The starting design was an antibody Fv directed at a CBS domain-containing protein from Bacillota. All structures and binding outcomes described here were predicted by computation, and none was measured experimentally.

Target sequence: MNILVLLIPKSQVEFVEDTFTIRQTIEKMSHHHYSAIPVINGKGEYVGTIKEGDLLWYIKENCDLNYKNAEHICIKEINRIKDNIAINSRQTVEELLDLSMEQNFIPVVDDFNHFIGIVTRKSIIKYLIKNKN

Starting design: VH: QVQLQQSGAELVKPGASVKLSCKASGYTFTSFYINWVRQRPEQGLEWIGWINPASGKTQYNEKFKGKATLTTDTSSSTAYMQLSRLTSEDSAVYFCARKESFNVEIYWGQGTLVTVSA VL: DIVMTQSPATLSVTPGDRVSLSCRASQSIVGYVHWYQQKSHESPRLLIKYRSQRASGIPSRFSGSGSGSDFTLSINSVEPEDVGVYYCQNVKSRAWTFGAGTKLELK

Residues are numbered sequentially along each chain, not by an antibody scheme. Binder residues carry the label VH or VL.

In the starting model, VH Tyr33, Asn52 and Lys57 and VL Arg94 gathered around target Glu61. From CDR-H3, VH Phe102 reached in among target Asp18, Val39, Val47, Ile75, Lys76 and Arg80. VL Tyr32 and Tyr50 both rested against target Ile85.

## Candidate 1

VL Val30→Ala left predicted binding essentially unchanged. This CDR-L1 valine lay against target Glu102, and alanine did the same, suggesting that the larger side chain added little there. The starting sequence remained the working design.

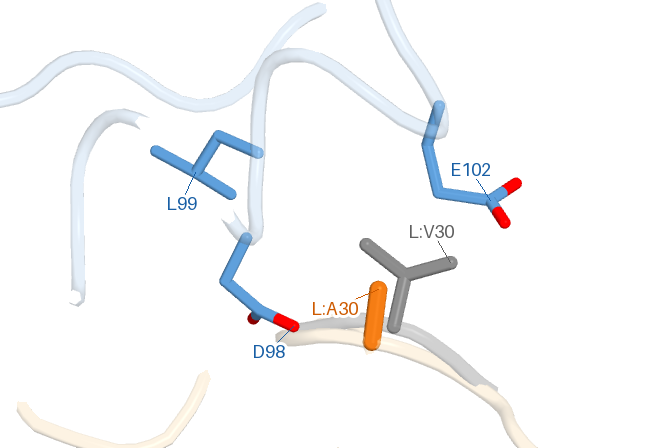
VL Val30→Ala is shown with the old side chain in gray, the new one in orange, and target Asp98, Leu99 and Glu102 in blue. Each close-up shows one of several predicted models, with close polar atoms joined by dashes; the discussion ignores those that don't recur across predictions.

## Candidate 2

With VH Ser31→Asn, the candidate ranked about level with the working design. Serine in CDR-H1 touched target Glu77 and hydrogen-bonded to it. The longer asparagine bonded to that residue's backbone instead and also reached target Tyr58. The exchange appeared to be an even one, and serine stayed.

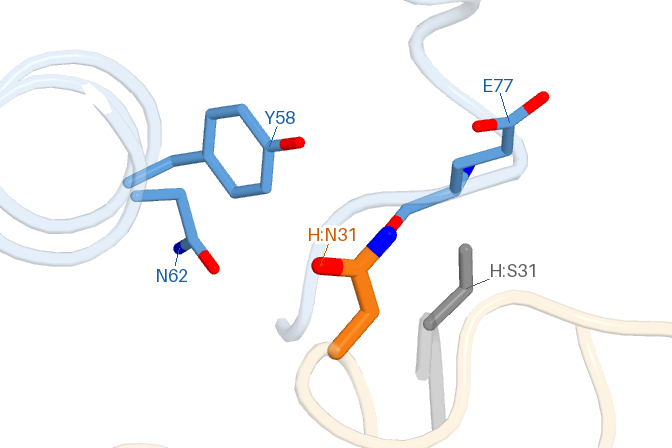
VH Ser31→Asn is shown beside target Tyr58, Asn62 and Glu77.

## Candidate 3

VH Glu100→Asn made no appreciable difference to computed binding. Neither residue at this CDR-H3 position kept a steady contact with the target. Elsewhere, VH Ala54 met target Asn62, and hydrogen bonds formed from VH Ser101 to target Arg80 and from VL Tyr50 to target Asp83. These extra contacts brought no net benefit, and the change was set aside.

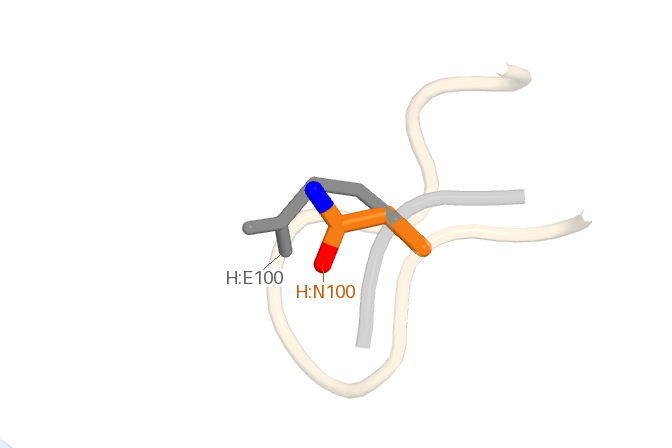
VH Glu100→Asn is shown with no target residue near enough to draw.

## Candidate 4

VL Tyr32→Val sent computed binding sharply down. The CDR-L1 tyrosine had lain against target Lys82 and Ile85 while hydrogen-bonding to the backbone of target Asp83. With valine, the Fv could not be placed reliably on the target. A short, branched side chain probably could replace neither the broad ring nor its hydroxyl, and tyrosine was retained.

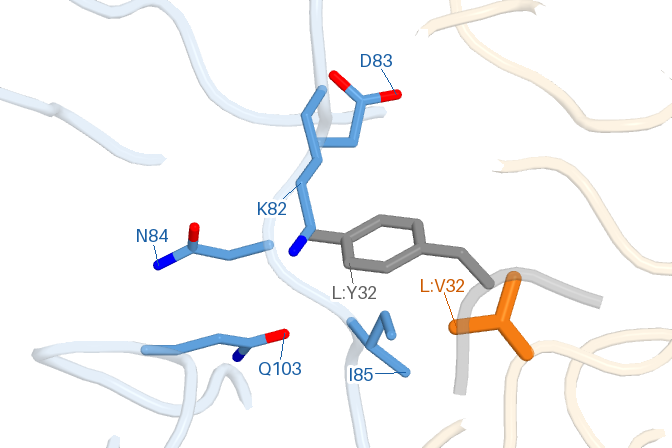
VL Tyr32→Val is shown with target Lys82, Asp83, Asn84, Ile85 and Gln103.

## Candidate 5

VH Tyr33→Asp improved predicted binding. Tyrosine in CDR-H1 had hydrogen-bonded to target Glu61 and leaned on target Asn79. Aspartate gave up the first contact and formed a hydrogen bond with Asn79, whose amide is a natural donor to a carboxylate. VH Phe32 now settled against target Ile78 and Asn79, and VL Tyr50 gained a hydrogen bond to target Asp83. The smaller residue may have let the Fv seat differently. This candidate became the working design.

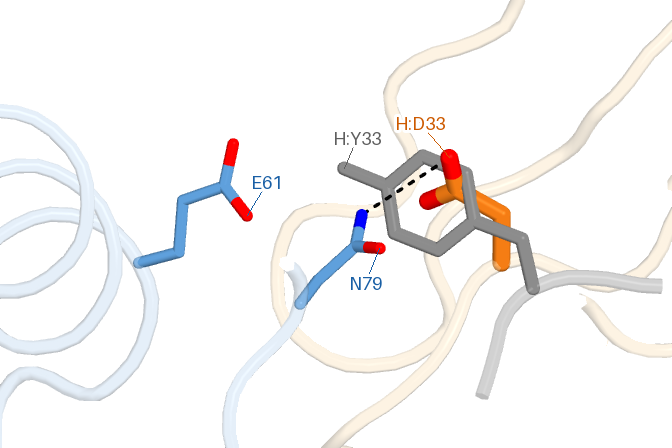
VH Tyr33→Asp is shown near target Glu61 and Asn79.

## Candidate 6

VL Arg94→Gly gave a far poorer predicted binder and was discarded. This CDR-L3 arginine had begun in a salt bridge with target Glu61, but in the working design it only grazed target Asn79. Even so, the glycine variant had no dependable modelled position on the target. So slight a contact does not explain the loss, although glycine may have loosened the loop.

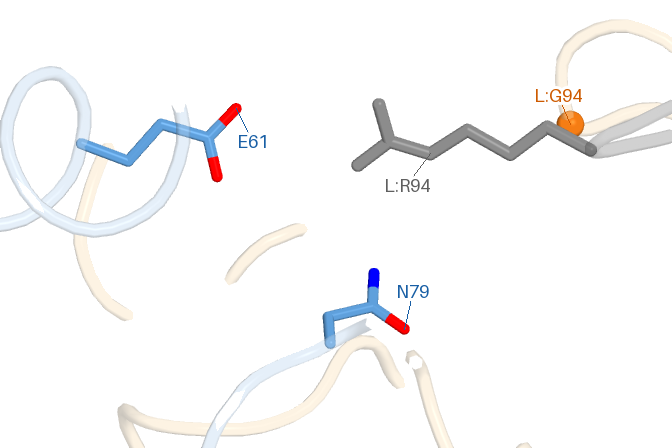
VL Arg94→Gly is overlaid on the earlier design's pose, with target Glu61 and Asn79.

## Candidate 7

The candidate carrying VL Tyr32→His ranked lower. Histidine preserved the contacts with target Lys82 and Ile85 but lost the hydrogen bond to the backbone of target Asp83. Its ring seemed to supply a flat surface without the reach of the tyrosine hydroxyl. The change was not kept.

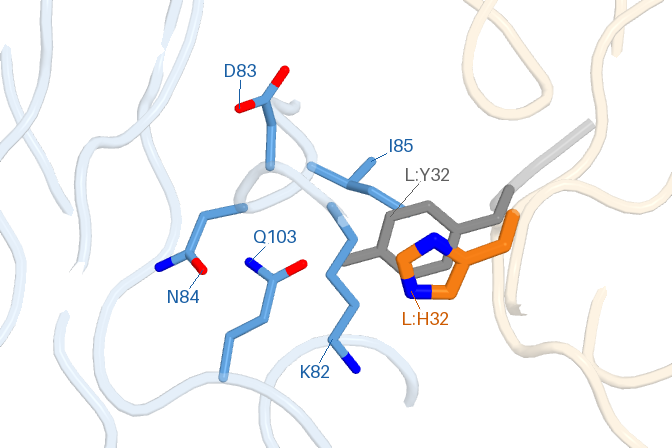
VL Tyr32→His is shown with target Lys82, Asp83, Asn84, Ile85 and Gln103.

## Candidate 8

Computed binding went up with VH Asn52→Tyr. Asparagine in CDR-H2 had made a hydrogen bond to target Glu61. Tyrosine instead spread against target Glu61 and Asn79 and hydrogen-bonded to target Asn62. A ring with a polar tip can cover such a surface while still bonding to it, which probably outweighed the loss of a bond between VH Ser31 and the backbone of target Glu77. The change joined VH Asp33 in the working design.

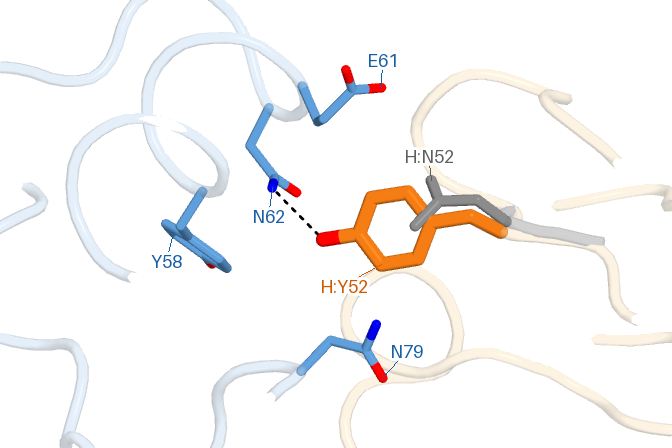
VH Asn52→Tyr is shown among target Tyr58, Glu61, Asn62 and Asn79.

## Candidate 9

VH Lys99→Val reduced predicted binding. The CDR-H3 lysine had donated a hydrogen bond to the backbone of target Arg80, whereas valine made no lasting contact. Nearby, VH Ser101 shifted its packing from target Lys76 to Arg80. Losing the long, amine-tipped side chain may have both removed a bond and resettled the loop. Lysine stayed.

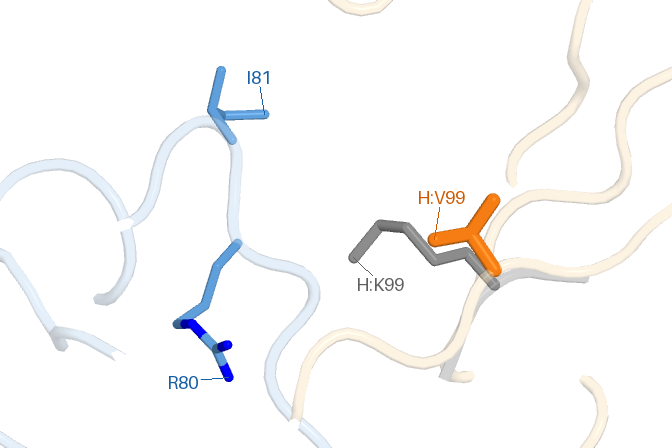
VH Lys99→Val is shown beside target Arg80 and Ile81.

## Candidate 10

With VL Tyr32→Asp, predicted binding was greatly reduced, and the change was dropped. No trustworthy arrangement of the complex emerged. A carboxylate might seem a good partner for target Lys82, but it offers no ring to cover target Ile85 and cannot donate a hydrogen bond to the backbone of target Asp83. Those deficits probably mattered more than charge.

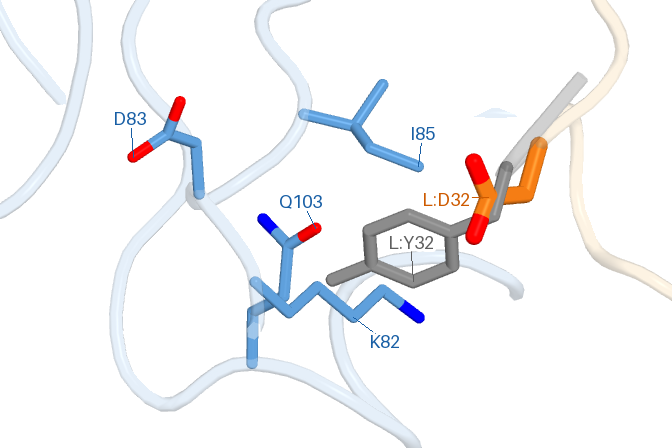
VL Tyr32→Asp is shown with target Lys82, Asp83, Ile85 and Gln103.

## Candidate 11

VL Tyr32→Asn ranked far below the working design. Asparagine merely brushed target Ile85, and the contacts with target Lys82 and Asp83 disappeared. VH Tyr52 also parted from target Asn79. VL Val30 gained contact with target Asp98 and Leu99, and VL Arg51 formed a salt bridge with that aspartate, but these did not compensate. A polar group without a ring appeared insufficient, so tyrosine remained.

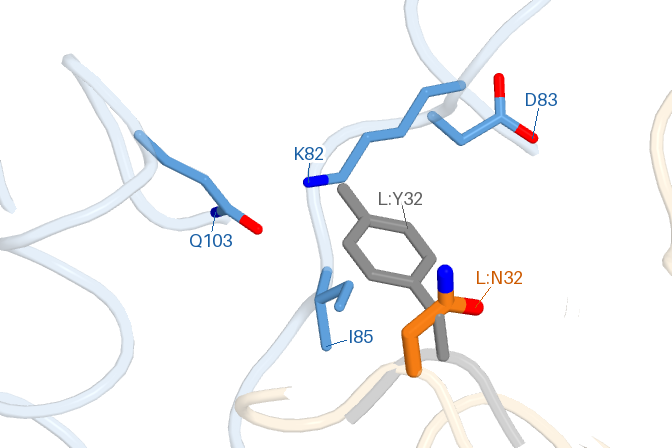
VL Tyr32→Asn is shown with target Lys82, Asp83, Ile85 and Gln103.

## Candidate 12

VL Tyr50→His produced a poorer predicted binder. The CDR-L2 tyrosine had rested against target Asp83 and Ile85, hydrogen-bonding to both the side chain and the backbone of the aspartate. Histidine kept only the Ile85 contact, probably because it was too short to do more. VH Tyr52 also lost touch with target Asn79, and VH Lys99 lost its bond to the backbone of target Arg80. The change was rejected.

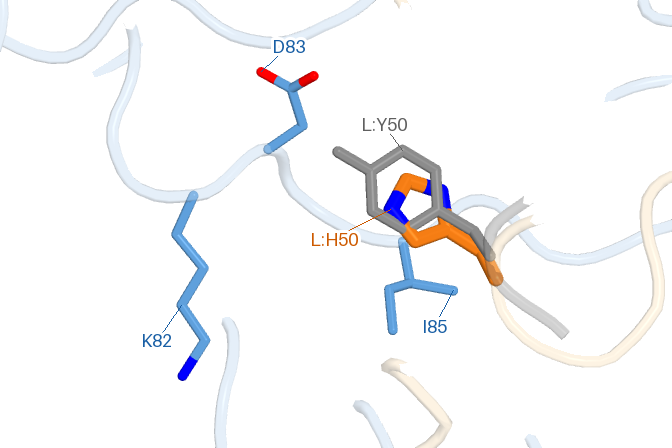
VL Tyr50→His is shown near target Lys82, Asp83 and Ile85.

## Candidate 13

VL Lys92→Tyr yielded a better predicted binder. In CDR-L3, both residues made only glancing contact with target Lys82 and Glu102. Elsewhere, VH Ser55 came against target Glu61, while VH Lys99 lost its backbone bond to target Arg80 and sat near that residue's positive charge. These mixed contacts do not clearly explain the gain, though removing a positive charge near target Lys82 may have helped. The change entered the working design.

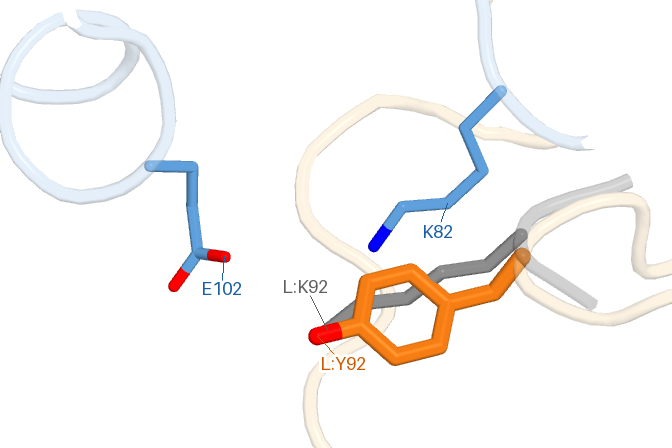
VL Lys92→Tyr is shown with target Lys82 and Glu102.

## Candidate 14

Computed binding went down with VL Ser52→Leu. The CDR-L2 serine had no persistent target contact in the working design, and leucine only skimmed target Gln91. VH Ser55 meanwhile lost its contact with target Glu61. The hydrophobic side chain may have found too little surface to bury itself against, and serine was kept.

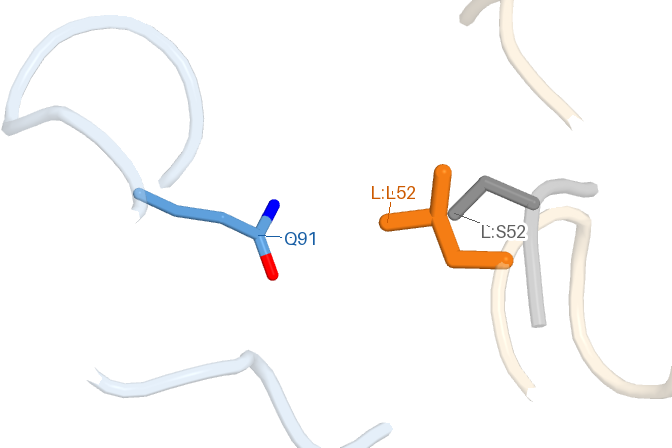
VL Ser52→Leu is shown beside target Gln91.

## Candidate 15

After VL Arg94→Lys, the candidate ranked lower. Arginine by now lay against target Ile81, and lysine preserved both that contact and the charge, so the contacts leave the decline unexplained. Together with the glycine result, it suggested a role for arginine's length or its flat guanidinium group. Arginine stayed.

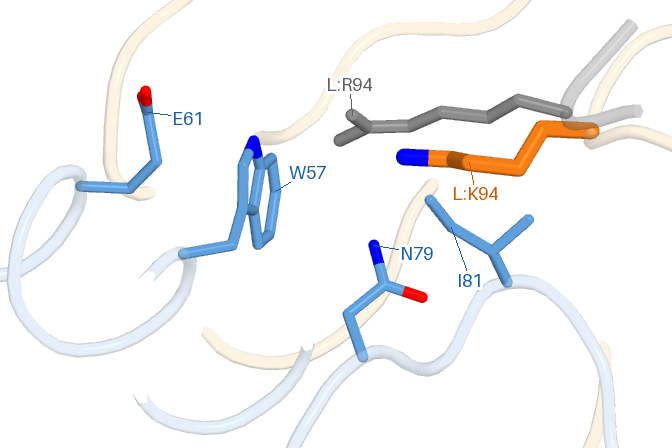
VL Arg94→Lys is shown among target Trp57, Glu61, Asn79 and Ile81.

## Candidate 16

VL Val91→Asp reduced predicted binding severely and was not adopted. Neither residue at this CDR-L3 position held a steady contact with the target. Yet VH Ser101 lost both its packing against target Lys76 and its bond to that residue's backbone. VL Ser52 gained a hydrogen bond to target Gln91, and VH Lys99 no longer crowded the charge of target Arg80, but neither made up the loss. A charge introduced at this nonpolar position may have disturbed CDR-H3 indirectly.

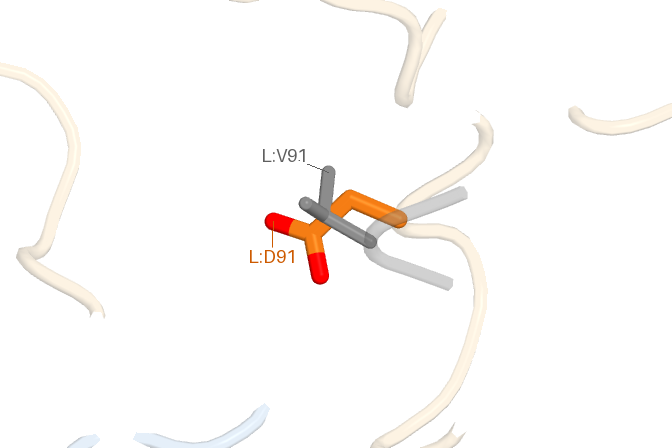
VL Val91→Asp is shown with no target residue near enough to draw.

## The final design

The best design overall was candidate 13, carrying VH Tyr33→Asp/VH Asn52→Tyr/VL Lys92→Tyr. It ranked far higher than the starting design, and its interface was modelled with confidence.

Final design: VH: QVQLQQSGAELVKPGASVKLSCKASGYTFTSFDINWVRQRPEQGLEWIGWIYPASGKTQYNEKFKGKATLTTDTSSSTAYMQLSRLTSEDSAVYFCARKESFNVEIYWGQGTLVTVSA VL: DIVMTQSPATLSVTPGDRVSLSCRASQSIVGYVHWYQQKSHESPRLLIKYRSQRASGIPSRFSGSGSGSDFTLSINSVEPEDVGVYYCQNVYSRAWTFGAGTKLELK

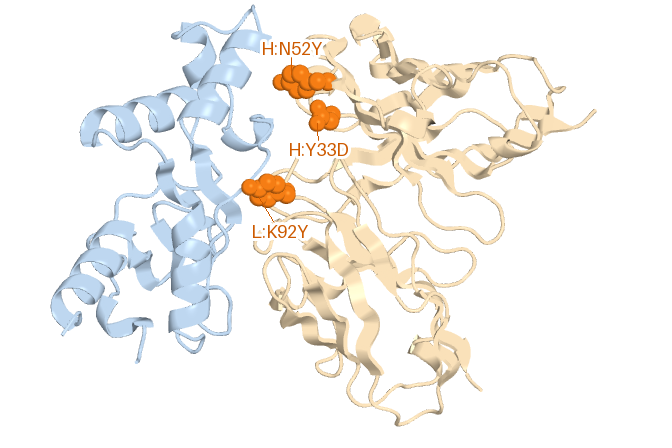
The whole final complex is shown with the target in pale blue, the binder in pale orange, and the side chains that differ from the start as orange spheres.

The predictions favored a binder that followed the target from Ile75 to Ala86 and also covered target Glu61 and Asn62. On VH, they preferred a small hydrogen-bond acceptor, Asp33, facing target Asn79, and a polar-tipped aromatic, Tyr52, spanning target Glu61, Asn62 and Asn79. The long VH Lys99 was preferred to valine. VH Phe102 in its partly hydrophobic site and the salt bridge from VH Lys57 to target Glu61 also featured in the final interface, although neither residue was varied.

On VL, the predictions favored tyrosine at positions 32 and 50, with rings against target Ile85 and hydroxyls able to reach target Asp83. They also favored arginine at VL 94 and tyrosine over lysine at VL 92. The changes most to be avoided were a small, nonaromatic residue at VL 32, glycine at VL 94 and aspartate in place of the nonpolar VL Val91. Histidine at VL 32 or 50, lysine at VL 94 and leucine at VL 52 carried smaller but clear predicted costs.